# A minibinder against molybdopterin synthase catalytic subunit

The target was the molybdopterin synthase catalytic subunit from an Acidobacteriota bacterium.

Target sequence: MNEDVYEITREPIDKAVLEQRILTEGTGALVTFDGTVRDHTKGRGVVKLHYEAYPAMAVKEMRKVGEEMRERWPDIERIGIIHRFGELSVKESSIVIVVASPHRKTAFAACHYAIDRVKETVPIWKKEIFTDGEAWVEGQPPKE

Starting binder sequence: GFRYSYQFLGYLASQAVAAGELDREKVFERLRKKYPNITDEQLEELFKLIAAMYEDVLRQRAAR

Here is the predicted structure of the unmutated complex.
Amino acid sequence: MNEDVYEITREPIDKAVLEQRILTEGTGALVTFDGTVRDHTKGRGVVKLHYEAYPAMAVKEMRKVGEEMRERWPDIERIGIIHRFGELSVKESSIVIVVASPHRKTAFAACHYAIDRVKETVPIWKKEIFTDGEAWVEGQPPKE
Amino acid sequence: GFRYSYQFLGYLASQAVAAGELDREKVFERLRKKYPNITDEQLEELFKLIAAMYEDVLRQRAAR
């Protein structure tokens, strides 16, 4: 339980380090979601993203997502969620989620659930910086 | 139940930081447009959260 990782950082995310922290002797499958910055949004060229966050609440909400995951998939071994904030260039990781489980079905399902829930509940928001302007992204919760 | 987006609240806070002021009436207008059924009590609660986000963004930028 206290081996789970929930962090927000201005520093580049080191996936390999997170994966090693999450791996356990009981792990049969380790699934990683790497959310990266793309060079386009709806036909506009993106140069960078600027993420802002409410850090204390962001970590608290990530921990709640982890609690939801463990309720739904009791055989999860370990969970890691790290979100970066600040300015990110194309190809950089904004979020990395790692789930360790004895079985691949749990690892895949829980990781997919985690990214969806983080996008719904965690107070991290972004401004897209385009070749020809910039805009803050207005978030909307997905329907239930 | 009433649901709101932390991302939208943060978006409003960041706009207010860029404008140099947190204007209560402008924020309420934006919240009412986004959430047409919002109650006055909910408006007050969300404004307090937006204000906390606003101050936190200012504090983070001053610490750089």
């Amino acid at each position: 339980m206290n081996e789970d990782v929930y962090e927000i950082t201005r520093e580049p995310i080191d996936k390999a380090v997170l994966e090693q922290r999450i791996l356990t002797e009981g792990t049969g499958a380790l699934v990683t979601f790497d959310g990266t910055v793309r060079d386009h949004t709806k036909g506009r060229g993106v140069v960078k993203l600027h993420y802002e966050a409410y850090p204390a609440m962001a970590v608290k909400e990530m921990r709640k997502v982890g609690e939801e995951m463990r309720e739904r998939w009791p055989d999860i071994e370990r969970i890691g969620i790290i979100h970066r904030f600040g300015e990110l260039s194309v190809k950089e990781s904004s979020i990395v989620i790692v789930v360790a489980s004895p079985h691949r079905k749990t690892a895949f399902a829980a990781c997919h659930y985690a990214i969806d829930r983080v996008k719904e509940t965690v107070p991290i928001w972004k401004k897209e910086i385009f070749t020809d302007g910039e805009a803050w992204v207005e978030g909307q919760p997905p329907k239930e | 139940g009433f649901r709101y987006s932390y991302q939208f609240l943060g978006y409003l806070a960041s706009q207010a930081v860029a404008a140099g002021e947190l204007d209560r009436e402008k924020v309420f207008e934006r919240l009412r447009k986004k959430y047409p059924n919002i109650t006055d009590e909910q408006l007050e609660e969300l404004f307090k959260l937006i204000a906390a986000m606003y101050e936190d963004v200012l504090r983070q930028r001053a610490a750089r």

All structures and binding outcomes were computed from models of the complex, not measured.

## The first helix and the target's Trp125

The first variant changed the binder's glutamine 7 to tryptophan and phenylalanine 8 to lysine. Gln7 had hydrogen-bonded to the target backbone at Lys119 and Val122 and rested on Trp125, while Phe8 lay against the target's Glu138. Predicted binding was worse than for the starting design, which remained the template. The variant could not be placed reliably. Lost hydrogen bonds may have contributed, but neither swap was isolated.

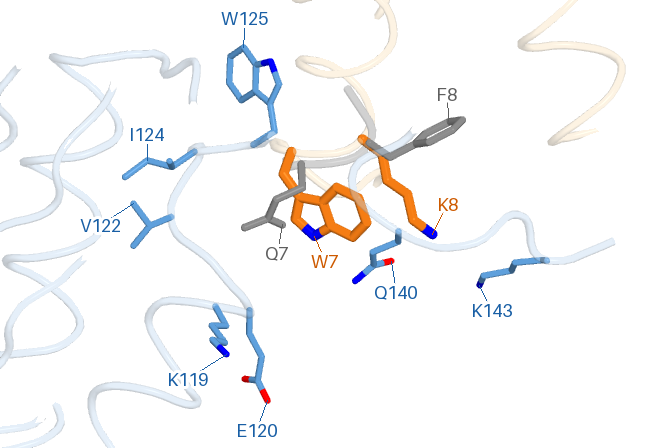
Glutamine 7 to tryptophan and phenylalanine 8 to lysine, with old side chains gray, new ones orange, and target residues including Lys119, Val122 and Trp125 blue. Only one of the repeated predictions is pictured each time, with dashes for its possible hydrogen bonds; only those that persist from model to model count as bonds in the text.

Serine 14 to leucine replaced a residue that hydrogen-bonded to the target's Glu52 and Trp125 and touched Trp136. The swap was predicted to disfavor binding strongly. No dependable binding mode emerged, plausibly because leucine is larger and has no hydroxyl.

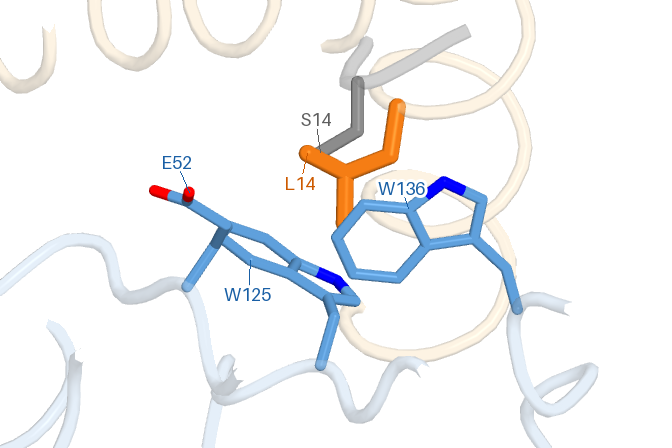
Serine 14 to leucine, beside the target's Glu52, Trp125 and Trp136.

## The third helix and the target's Tyr54

Arginine 3 to leucine was combined with leucine 49 to proline. Arg3, in the N-terminal loop, had sat near the target's similarly charged Arg117, and Leu49, in the third helix, had leaned on the target's Tyr54. Relative to the template, modelled affinity fell. The complex was uncertain; proline may have disturbed the helix, although its effect could not be separated.

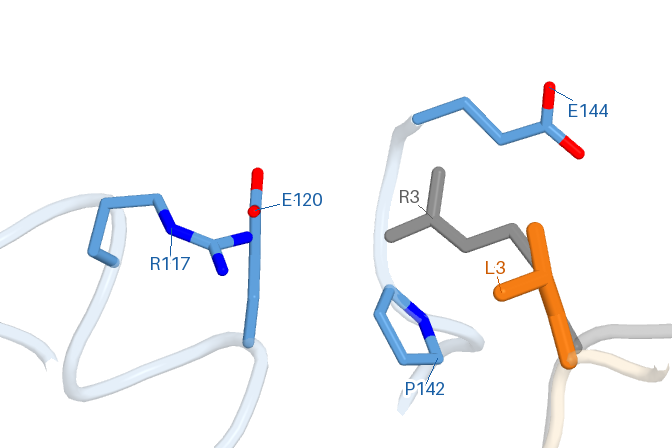
Arginine 3 to leucine, near the target's Arg117, Glu120, Pro142 and Glu144.

Leucine 49 to asparagine altered the same contact with the target's Tyr54 on its own. The computed verdict was detrimental, with no convincing placement. A small polar amide probably covers an aromatic ring less well than leucine does.

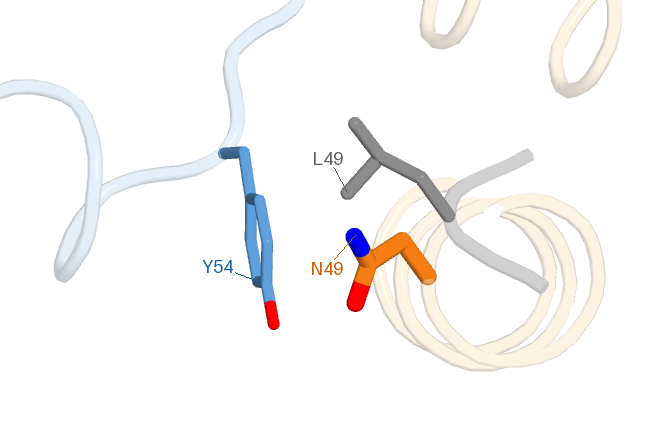
Leucine 49 to asparagine, next to the target's Tyr54.

## Contacts along the first helix

Tyrosine 6 to glutamate removed a ring that lay against the target's Glu61, Thr121 and Pro123. This variant's predicted binding was far weaker than the template's. Its contacts were unresolved, but a carboxylate would be expected to repel the target's Glu61 and cover Pro123 poorly.

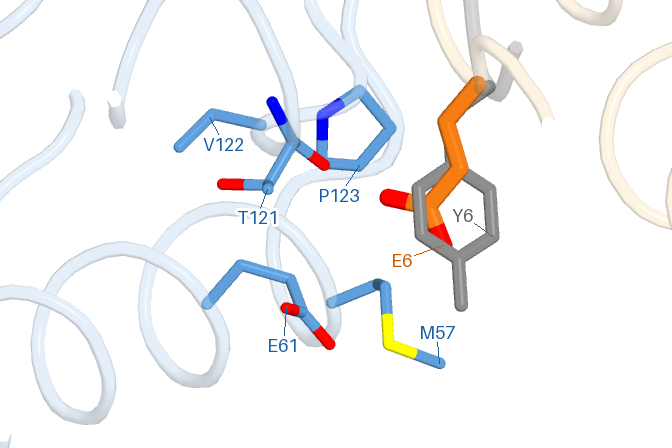
Tyrosine 6 to glutamate, among the target's Glu61, Thr121 and Pro123.

The next variant changed arginine 3 to lysine and glycine 10 to tryptophan. Arg3 had been near the target's Arg117, and the Gly10 backbone had hydrogen-bonded to the target's Trp125. The prediction was far worse than for the template and gave no reliable complex. Lysine preserved the charge, so tryptophan obstructing a close backbone approach was the likelier, though unproven, cause.

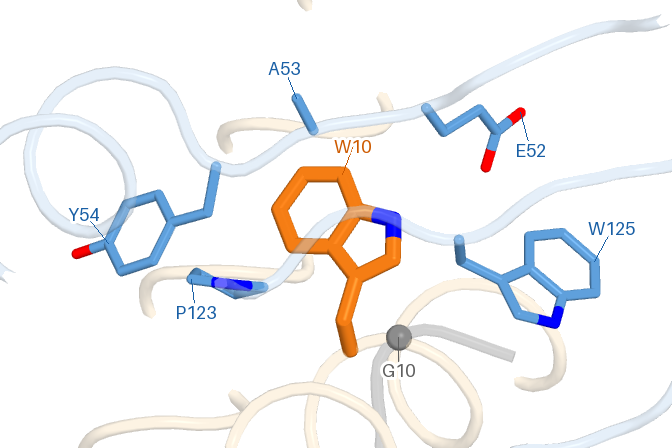
Glycine 10 to tryptophan, with the target's Tyr54, Pro123 and Trp125.

Phenylalanine 8 to tyrosine added a hydroxyl to the ring resting on the target's Glu138. Its predicted influence on binding was about neutral, and it was not kept. Tyrosine made the same contact, suggesting that the hydroxyl added little.

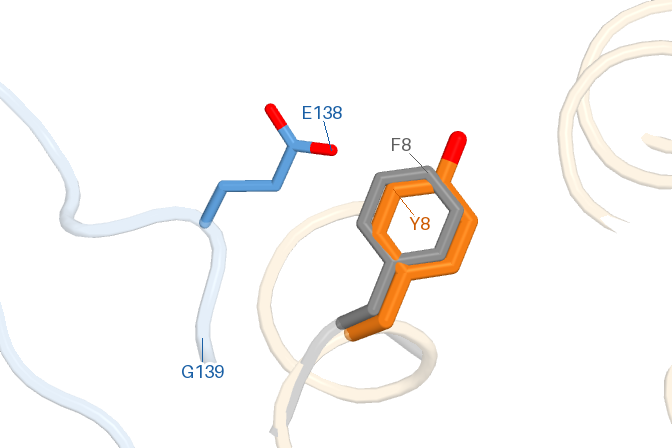
Phenylalanine 8 to tyrosine, beside the target's Glu138 and Gly139.

Serine 14 to lysine again changed the hydrogen-bonding partner of the target's Glu52 and Trp125. Modelled affinity dropped far below the template's, and the binder had no clear placement. Although lysine could in principle pair with Glu52, it fared as poorly as leucine, suggesting that the site suits a small polar residue.

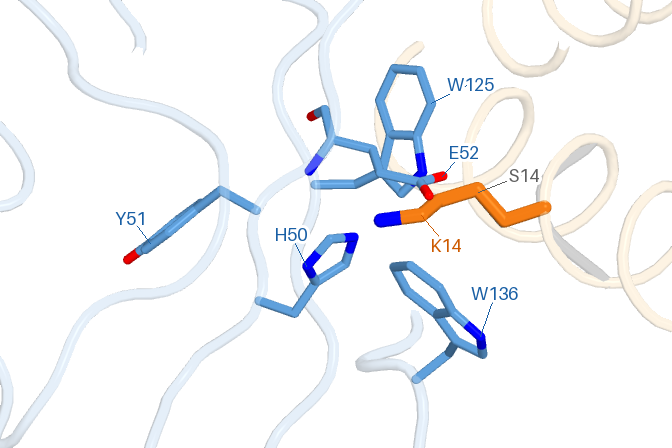
Serine 14 to lysine, overlaid on the template's pose, with the target's Glu52, Trp125 and Trp136.

Tyrosine 6 to isoleucine came with aspartate 56 to alanine. Tyr6 had touched the target's Glu61, Thr121 and Pro123, and Asp56, in the third helix, the target's Tyr54. The pair was computed to be highly beneficial and became the template. Ile6 contacted the target's Pro123, and Ala56 stayed on Tyr54. The binder's Ser5 gained a hydrogen bond to the target's Glu138 backbone and a contact with Gln140, while Arg3 no longer sat near the target's Arg117. Compact nonpolar side chains may suit the proline and tyrosine rings better, but neither swap could be credited alone.

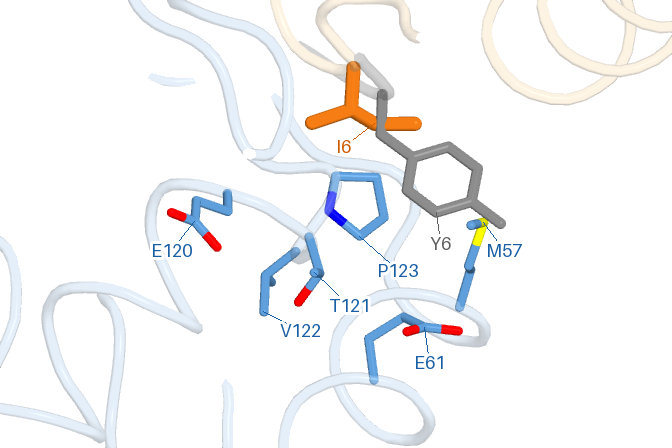
Tyrosine 6 to isoleucine, among the target's Glu61, Thr121, Val122 and Pro123.

## The loops and the rim of the interface

Tyrosine 4 to valine changed a loop residue that only grazed the target's Pro141 and Pro142. Predicted binding was on par with the template, which was retained. Valine was equally peripheral, which probably explained the tolerance. New contacts from the binder's Arg3 and Arg64 to the target's Pro142 and Arg10, respectively, brought no evident gain.

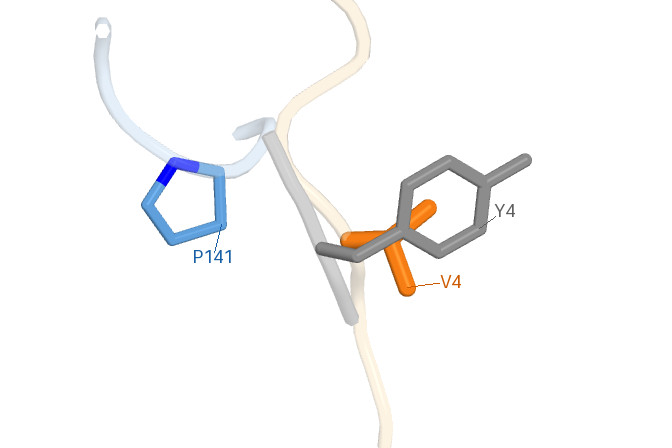
Tyrosine 4 to valine, near the target's Pro141.

Aspartate 23 to serine affected a loop residue with no persistent target contact. The variant was predicted to bind better and became the template. Ser23 also stayed clear of the target, though the binder's Ile6 and Gln60 gained packing against the target's Val122 and Ala53, respectively. Any effect was presumably indirect.

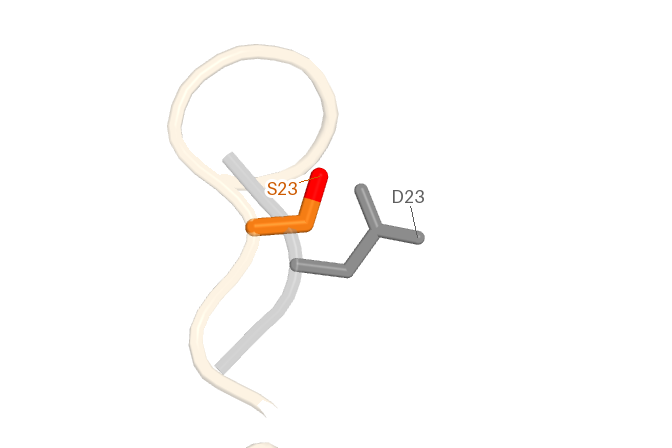
Aspartate 23 to serine, with no target residue near enough to show.

Arginine 3 to phenylalanine replaced a side chain that now lay along the target's Lys143 and Glu144. The swap disfavored binding in the model. Phenylalanine found no lasting contact, perhaps because a rigid nonpolar ring is a poor match for this charged tail.

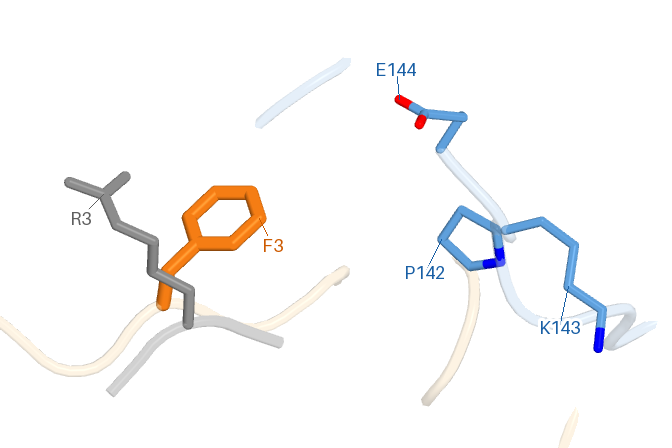
Arginine 3 to phenylalanine, by the target's Pro142, Lys143 and Glu144.

Valine 17 to alanine trimmed a first-helix residue that did not consistently reach the target. It raised predicted affinity above the template's and was carried forward. Alanine made no regular contact either, and the binder's Ile6 and Gln60 lost packing against the target's Thr121 and Ala53, respectively. The contacts did not explain the gain.

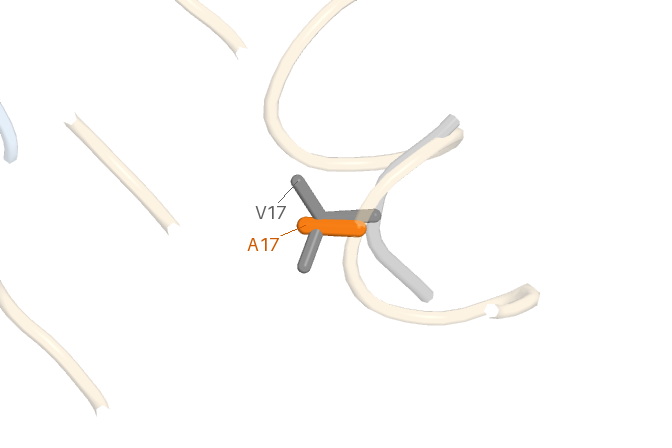
Valine 17 to alanine, with no target residue within drawing range.

## Around the target's C-terminal loop

Glutamine 7 to asparagine shortened a side chain that hydrogen-bonded to the target's Lys119 backbone and touched Trp125 and Gly139. The computed verdict was strongly detrimental. Asn7 still touched the target's Trp125 but bonded to the Ile124 backbone instead and lost Gly139. Since both residues carry an amide, glutamine's reach appeared to matter.

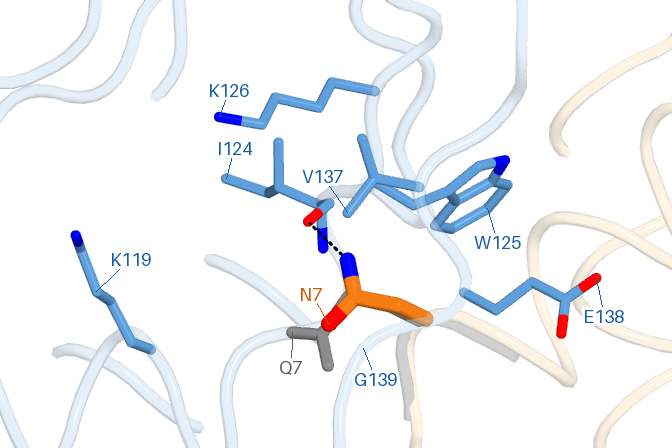
Glutamine 7 to asparagine, among the target's Lys119, Ile124, Trp125 and Gly139.

Serine 5 to leucine changed a loop residue that hydrogen-bonded to the target's Glu138 backbone and lay against Gln140 and Pro141. Binding was predicted to be far weaker than the template's, and the arrangement of the complex was uncertain. Added bulk and the missing hydroxyl may both have prevented a close fit.

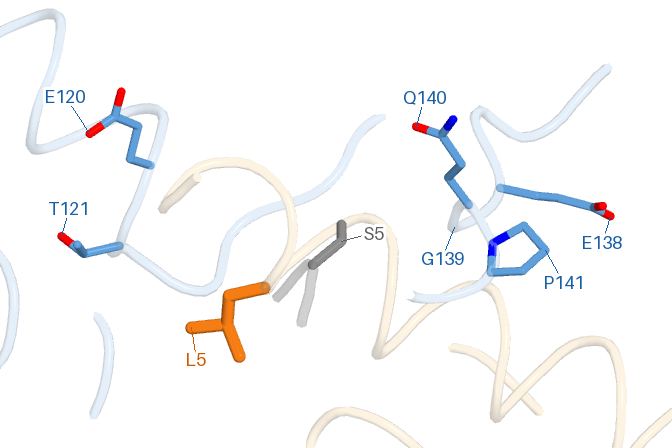
Serine 5 to leucine, beside the target's Glu138, Gln140 and Pro141.

Arginine 3 to lysine was then made alone. Arginine had hydrogen-bonded to the target backbone at Pro142 and Lys143 and touched Glu144. Predicted binding was roughly equivalent, so the template stood. Lysine kept the bond to the target's Lys143 and formed a salt bridge with Glu144, which may have offset the lost bond to Pro142.

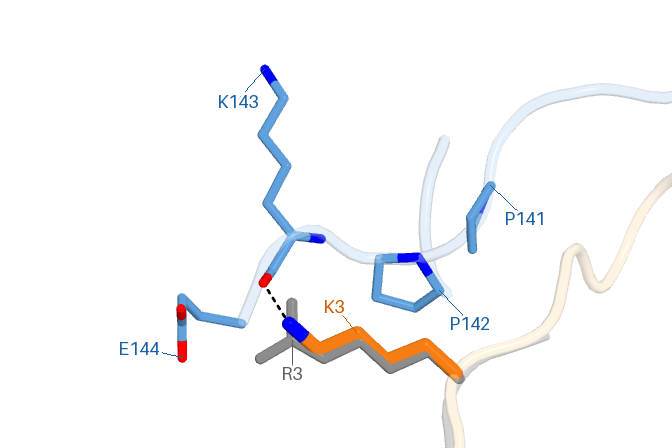
Arginine 3 to lysine, along the target's Pro142, Lys143 and Glu144.

Lysine 34 to glutamate reversed the charge of a second-helix residue that formed a salt bridge with the target's Glu138. Expected affinity fell far below the template's. Glu34 had no stable target contact, and the binder's Gln7 lost touch with the target's Gly139. The binder's Ile6 and Gln60 regained packing on the target's Thr121 and Ala53, and Arg64 lost its like-charge approach to the target's Arg10. Those changes were probably outweighed by the loss of the salt bridge and repulsion between the glutamates.

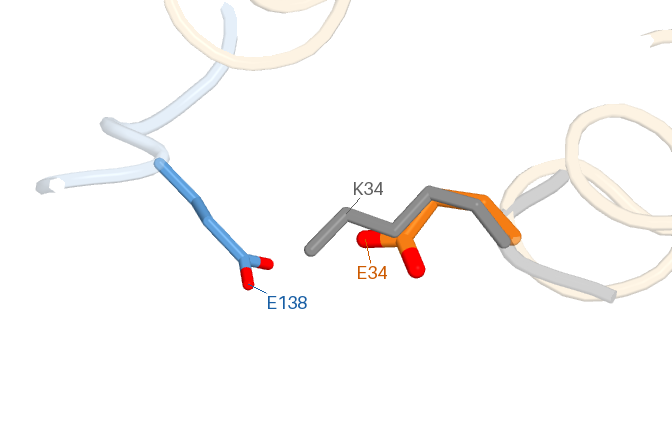
Lysine 34 to glutamate, opposite the target's Glu138.

## The interface as a whole

The best design carried tyrosine 6 to isoleucine, valine 17 to alanine, aspartate 23 to serine and aspartate 56 to alanine. Its interface was modelled with confidence, and its predicted binding was far better than the starting design's.

Final binder sequence: GFRYSIQFLGYLASQAAAAGELSREKVFERLRKKYPNITDEQLEELFKLIAAMYEAVLRQRAAR

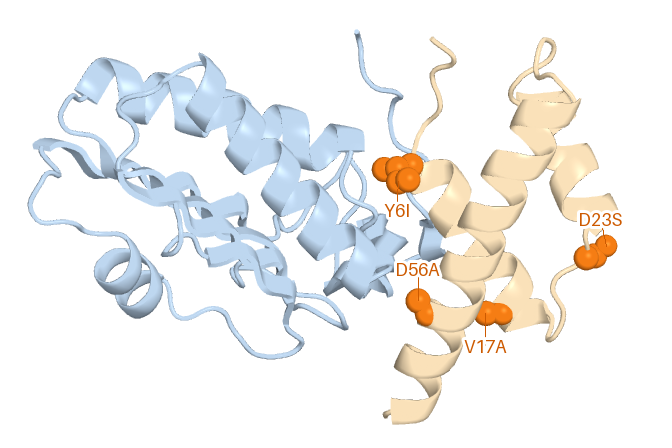
The final complex, with the target pale blue, the binder pale orange and side chains that differ from the start as orange spheres.

The predictions favored a first helix fitted closely to the target's Trp125, with the long amide of Gln7 reaching the target backbone, a small hydroxyl at position 14 for the target's Glu52, and probably no bulk at Gly10. Around the target's Glu138, they favored serine at binder position 5 and a positive charge at 34, and accepted phenylalanine or tyrosine at 8. Arginine or lysine at position 3 suited the target's tail.

Nonpolar residues were favored against the target's Pro123 and Tyr54, namely the binder's Leu49 and, as a pair, Ile6 and Ala56. The binder's Tyr11, Met53, Val57, Gln60 and Arg61 also lined the interface but were never varied, while Ala17 and Ser23 were favored without steady contact. The predictions argued against large residues at binder positions 5 and 14, a shorter amide at 7, glutamate at 6 or 34, asparagine at 49 and phenylalanine at 3.